A protein surface that mixes aromatic rings, aliphatic side chains and polar groups poses a double problem: a binder must cover the nonpolar parts while giving any polar group it buries a partner. The site considered here, on the protein sidekick-1 from Sauria (the sequence may represent a single domain), is such a surface, formed from strands, loops and helix. The binder is a nanobody of 124 residues.

Target sequence: MEITEFSREYKYVIPSLKKSDGGFYQCIVRNRMGALLQRKSEVQVAYMGSFQHGNQWTTVPEGQAAVLNVPHIPSYPKPQVTWFRDGHKIIPSSRITITLENQLVILATLPTDAGNYYAQAVNEKNGENKTSPLIYLNVTSLNVLLINVLNLIDLQNKLLARQMLGLIRNKRHNLKLGFATLLIGGAISGFAVRKE

Starting nanobody: EVQLVESGGGLVRAGGSLRLSCAASLRSFSIFIDAMGWFRQDPGKEREFVAAINWSNGRTSYPDSVKGRFTISKDNARNAVYLQMNNLKPEDTAVYYCAVQVTDLLSLGIEDYWGQGTQVTVSS

Every structure and binding outcome below comes from computation, not experiment. Residues are numbered sequentially along each chain, without an antibody numbering scheme. Each round edits the incumbent, the best design so far. Edited residues always belong to the binder, and the residues they touch to the target.

The first round puts leucine in place of Ser61 and glycine in place of Leu105. Ser61, in CDR2, hydrogen-bonds to the target's Asn116 and rests on Tyr136; Leu105, in CDR3, lies against the helical Asn148 and Val149. Against the incumbent, the pair is predicted to leave a far poorer binder. No reliable pose emerges. Leucine lacks a hydroxyl and glycine a side chain, so either loss could be responsible.

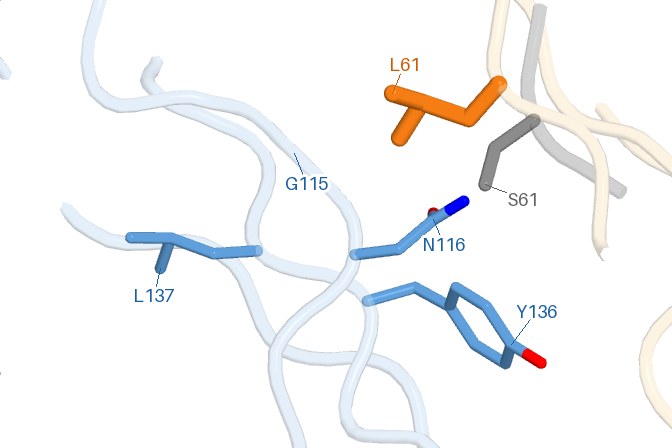
Leucine in place of Ser61 near the target's Asn116 and Tyr136, with the old side chain in gray, the new in orange and target residues in blue. In every panel, a dashed line is a polar contact in that particular model; a bond that most other predictions lack is treated as absent in the text.

Round two has valine in place of Ser30, a CDR1 residue that grazes the target's Leu152, and threonine in place of the helix contact Leu105. The variant's engagement with the target likely fades sharply, and its placement is uncertain. Short, polar threonine may cover the helix poorly, although valine could share the blame.

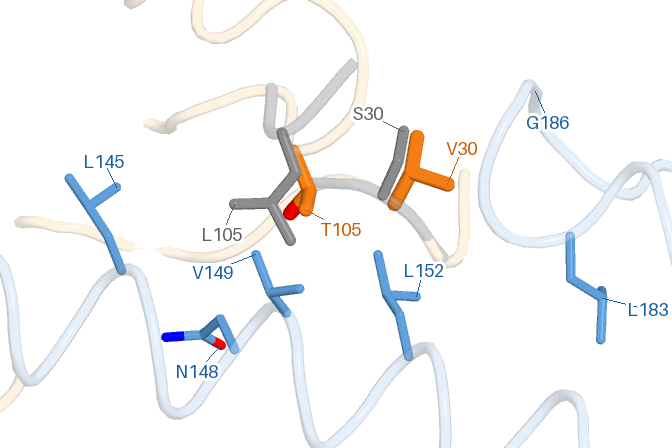
Threonine in place of Leu105 and valine in place of Ser30, laid onto the incumbent's pose near the target's Asn148, Val149 and Leu152.

Round three sets serine in place of Phe29 and lysine in place of Gly37, both in CDR1. The phenylalanine meets the target's Leu155 and Leu183, while the glycine just reaches Trp57. The combination is a large predicted loss for binding, with no credible complex. Serine gives up a nonpolar contact, and lysine may crowd a spot that previously held no side chain.

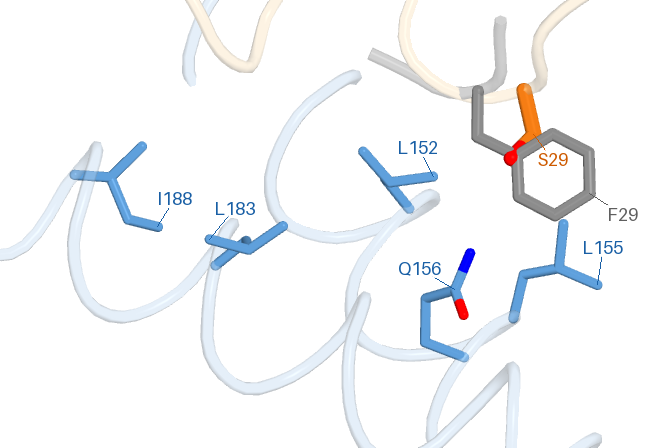
Serine in place of Phe29 near the target's Leu155 and Leu183.

Next come histidine in place of Asn54, which hydrogen-bonds from CDR2 to the target's Asn138, and asparagine in place of Asp112, which brushes Trp57 from CDR3. The predicted result is a much poorer binder that cannot be placed with confidence. Altered hydrogen-bond geometry at 54 or the lost charge at 112 might explain it.

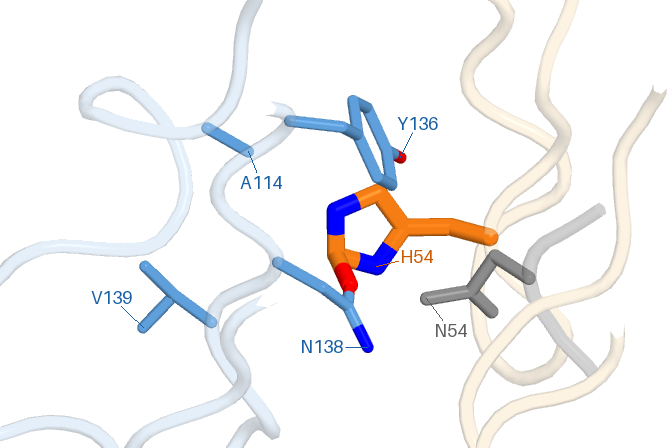
Histidine in place of Asn54 beside the target's Tyr136 and Asn138.

Round five tries valine in place of Ser28, which has no lasting target contact in CDR1, and tryptophan in place of Asn54, the partner of Asn138. Engagement likely remains steady. Val28 stays clear of the target, while Trp54 lies on Tyr136 and Asn138. The binder's Gln101 gains a hydrogen bond to the Thr59 backbone, but its Ala52 leaves Tyr136 and its Arg59 loses a salt bridge to Asp86. Gains and losses seem to cancel, and the incumbent stays. Since tryptophan fits, size alone is unlikely to count against histidine here.

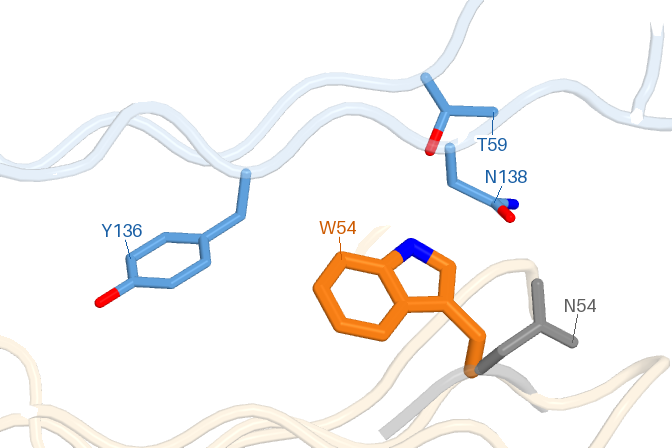
Tryptophan in place of Asn54 with the target's Tyr136 and Asn138.

Round six uses isoleucine in place of Ser56, a CDR2 residue lightly touching the target's Val144, and tyrosine in place of Ile110, which packs from CDR3 against Thr59, Val60 and Pro61. These edits are a heavy predicted loss for binding, and yield no dependable pose. A long, flat ring may not sit where the compact isoleucine does, though the edit at 56 cannot be excluded.

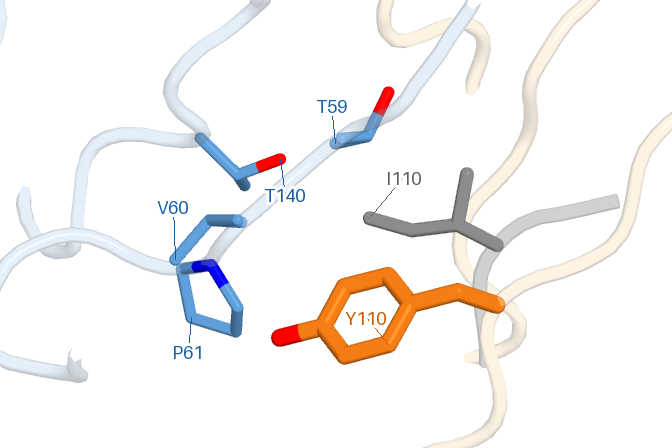
Tyrosine in place of Ile110 near the target's Thr59, Val60 and Pro61.

Round seven brings isoleucine in place of Ala99 and tryptophan in place of Asp112. Both CDR3 residues face the target's Trp57, the alanine closely and the aspartate marginally. The nanobody is predicted to become a far poorer binder, with no settled position on the target. Two enlargements may overfill the space around the indole ring.

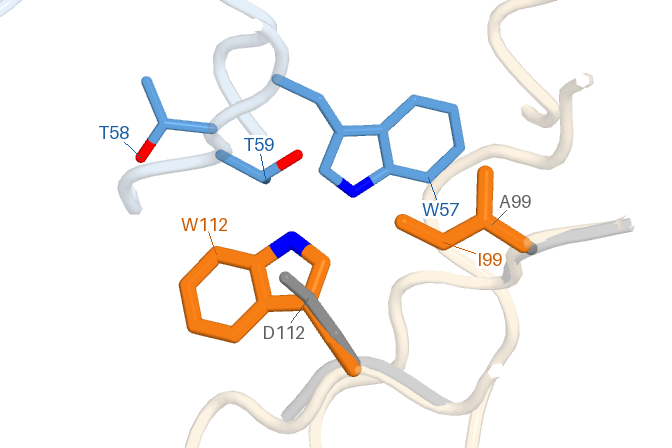
Isoleucine in place of Ala99 and tryptophan in place of Asp112, laid onto the incumbent's pose at the target's Trp57.

Round eight has lysine in place of Arg27, a CDR1 residue without steady contact, and isoleucine in place of Gln101, which packs from CDR3 on the target's Trp57 and Thr58 and hydrogen-bonds to Thr59. Engagement likely fades severely, and the pose is unresolved. The lysine edit is conservative, so suspicion falls on isoleucine, which cannot replace the amide's hydrogen bond.

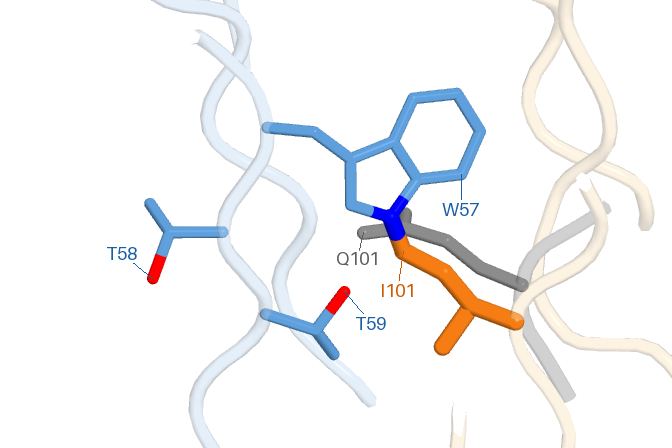
Isoleucine in place of Gln101 beside the target's Trp57, Thr58 and Thr59.

Round nine puts phenylalanine in place of both Arg27 and, in CDR3, Leu106, neither of which touches the target consistently. The pair is predicted to be binding-neutral and is not retained. Neither ring finds a stable contact, so the added aromatic surface apparently has nothing to cover.

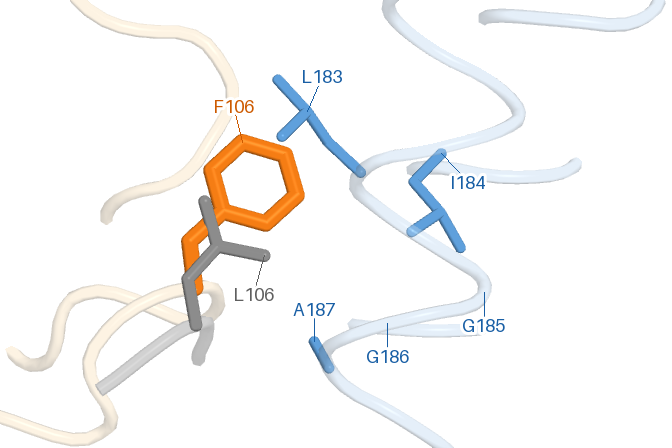
Phenylalanine in place of Leu106, with the target's Leu183 through Ala187.

Round ten pairs aspartate in place of the noncontacting Ser28 with arginine in place of Leu105, the neighbor of the target's Asn148 and Val149. Against the incumbent, the prediction is a much poorer binder, lacking a trustworthy pose. This stretch of helix offers no acidic partner for arginine, making it the likelier cause.

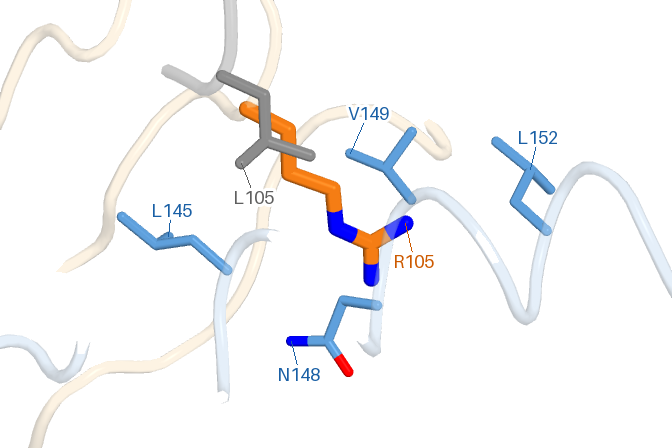
Arginine in place of Leu105 near the target's Leu145, Asn148, Val149 and Leu152.

Round eleven introduces proline in place of Phe29, which touches the target's Leu155 and Leu183, and asparagine in place of Asp34, a CDR1 residue that packs on Thr59 and hydrogen-bonds to Thr140. Engagement likely holds steady, so the incumbent stands. Pro29 settles against Leu152 and Leu155, Asn34 keeps the aspartate's contacts, and the binder's Gln101 adds packing on Thr59. A small nonpolar ring seems sufficient at 29, and the charge at 34 dispensable.

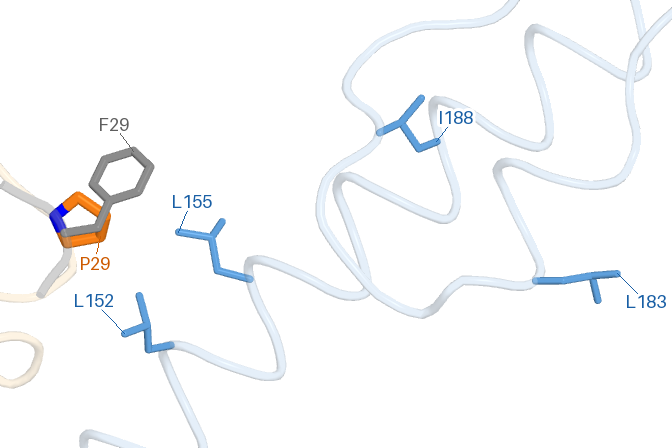
Proline in place of Phe29 among the target's Leu152, Leu155 and Leu183.

Round twelve sets histidine in place of both Asp34 and Asn54, the hydrogen-bond partners of the target's Thr140 and Asn138. This is a major predicted loss for binding, and no convincing complex forms. Histidine at 54 has now appeared in two such variants, which casts doubt on it without clearing histidine at 34.

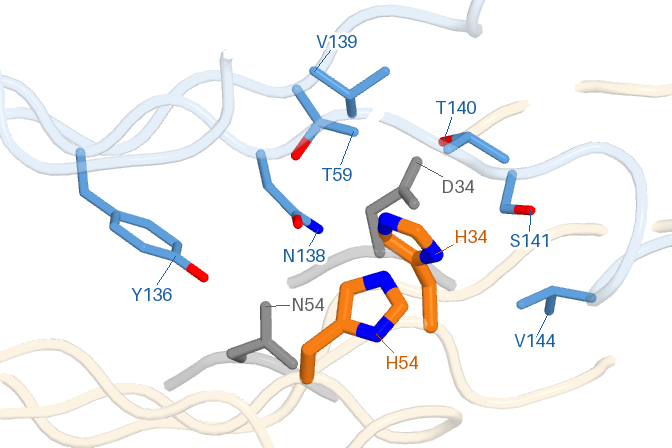
Histidines in place of Asp34 and Asn54 near the target's Thr59, Asn138 and Thr140.

Round thirteen has alanine in place of Asp34, the contact for the target's Thr59 and Thr140, and phenylalanine in place of Thr103, a CDR3 residue that skims Thr140. The predicted result is an essentially unchanged binder, and neither edit is kept. Ala34 hydrogen-bonds through its backbone to Asn138, and Phe103 packs on Pro61 and Leu145. Meanwhile the binder's Ala52 loses Trp57 and its Ile110 loses Pro61. The new ring may simply offset what is surrendered.

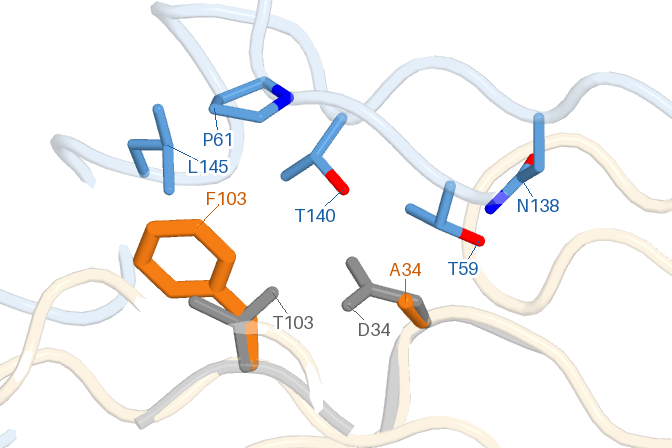
Alanine in place of Asp34 and phenylalanine in place of Thr103, with the target's Pro61, Asn138, Thr140 and Leu145.

Round fourteen combines phenylalanine in place of Leu105, on the target's Asn148 and Val149, with glutamate in place of Asp112, at the edge of Trp57. Engagement likely fades drastically, and the model offers no firm pose. Phenylalanine preserves nonpolar character but changes shape, while glutamate preserves charge but adds length; this round cannot separate the two.

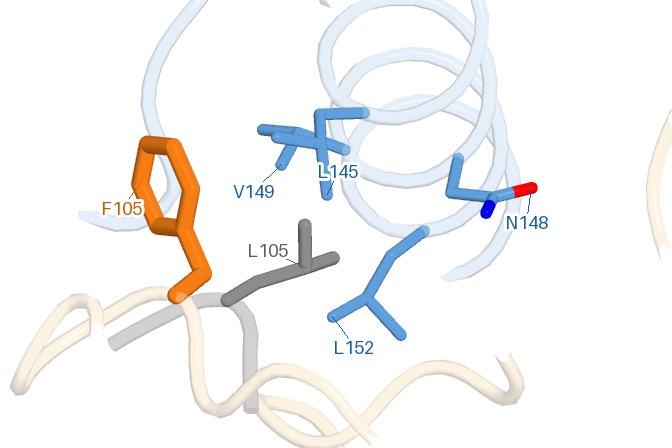
Phenylalanine in place of Leu105 by the target's Asn148, Val149 and Leu152.

Round fifteen again has phenylalanine in place of Leu105 at the helix, now with asparagine in place of Ser56, beside the target's Val144. The pair is a large predicted loss for binding, again without an assured pose. Every replacement of Leu105 has accompanied this result. None was made alone, but the pattern suggests that the helix requires leucine's shape as well as its hydrophobicity.

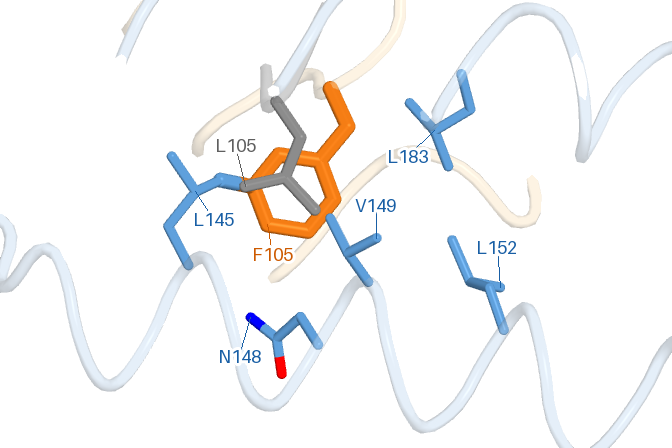
Phenylalanine in place of Leu105 with the target's Leu145, Asn148, Val149 and Leu152.

Round sixteen joins proline in place of Phe29, the contact for the target's Leu155 and Leu183, with glutamate in place of Asp112, which only grazes Trp57. These edits are predicted to leave a better binder, and both enter the incumbent. Pro29 again meets Leu152 and Leu155, while Glu112 packs on Trp57 and hydrogen-bonds to it. The binder's Gln101 gains a hydrogen bond to the Thr59 backbone, although its Arg59 loses Asp86. Glutamate's extra methylene plausibly supplies the missing reach, but proline may contribute too. The loss in round fourteen now points more firmly to Phe105.

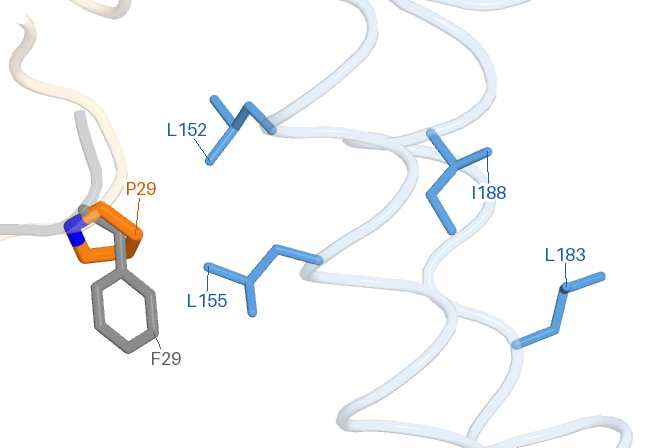
Proline in place of Phe29 with the target's Leu152, Leu155 and Leu183.

Round seventeen adds proline in place of Ala35, a CDR1 residue in slight contact with the target's Trp57 and Asn138, and aspartate in place of Ser56, which brushes Val144. Engagement likely intensifies, and both edits are retained. Pro35 packs on Trp57, Tyr136 and Asn138, and Asp56 on Val144. The binder's Asp34 gains a hydrogen bond to Asn138 and its Arg59 recovers the Asp86 salt bridge, while Asp34 stops packing on Thr59 and Gln101 on Thr58. Proline may fill a gap between the aromatic rings and stiffen the loop, but neither edit is isolated. The contacts do not explain why an acid would suit a place beside valine.

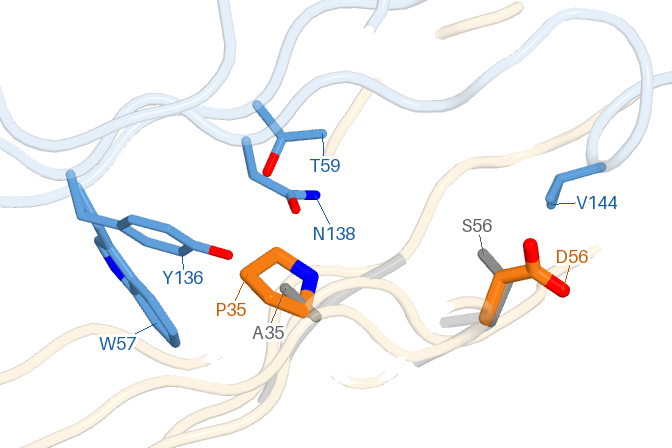
Proline in place of Ala35 and aspartate in place of Ser56, with the target's Trp57, Tyr136, Asn138 and Val144.

This design, carrying Pro29, Pro35, Asp56 and Glu112, is the best overall. It is predicted to bind far better than the starting nanobody, with moderate confidence in the modelled interface.

Final nanobody: EVQLVESGGGLVRAGGSLRLSCAASLRSPSIFIDPMGWFRQDPGKEREFVAAINWDNGRTSYPDSVKGRFTISKDNARNAVYLQMNNLKPEDTAVYYCAVQVTDLLSLGIEEYWGQGTQVTVSS

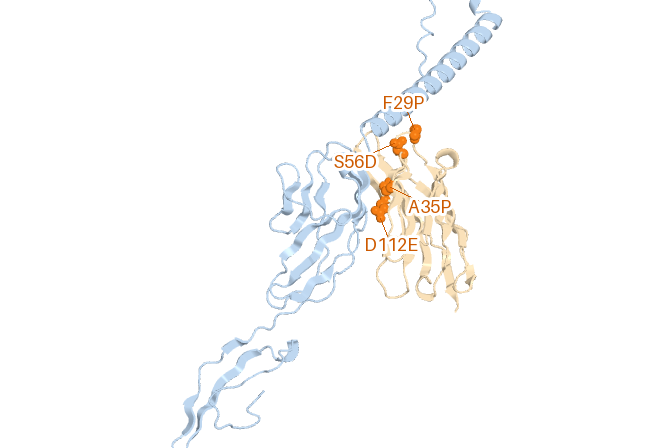
The whole final complex, with the target in pale blue, the binder in pale orange and the side chains that differ from the start as orange spheres.

The predictions favor a binder that closely surrounds the target's Trp57 and Tyr136. Compact binder residues, Pro35, Ala52 and Ala99, provide packing there, helped by the framework's Phe39, while Glu112 offers the tryptophan a hydrogen bond. Around this center they favor polar partners: the binder's Gln101 for Thr59, Asp34 for Asn138 and Thr140, Asn54 for Asn138, and Ser61 for Asn116. Positions 34 and 54 allow some variation, and the salt bridge from the binder's Arg59 to Asp86 appears optional. The binder's Ile110 adds aliphatic packing on Thr59.

Along the target's helix, the predictions favor nonpolar side chains of matching shape: the binder's Pro29 against Leu152 and Leu155, Phe32 against Val144, Leu145 and Asn148, and especially Leu105 against Asn148, Val149 and Leu152. With the caution that all edits came in pairs, they argue against replacing Leu105, adding bulk at 37, 99 or 110, putting tryptophan at 112 or histidine at 54, and removing the hydrogen-bonding groups at 61 and 101. Aromatic rings at positions that do not reach the target bring no predicted benefit.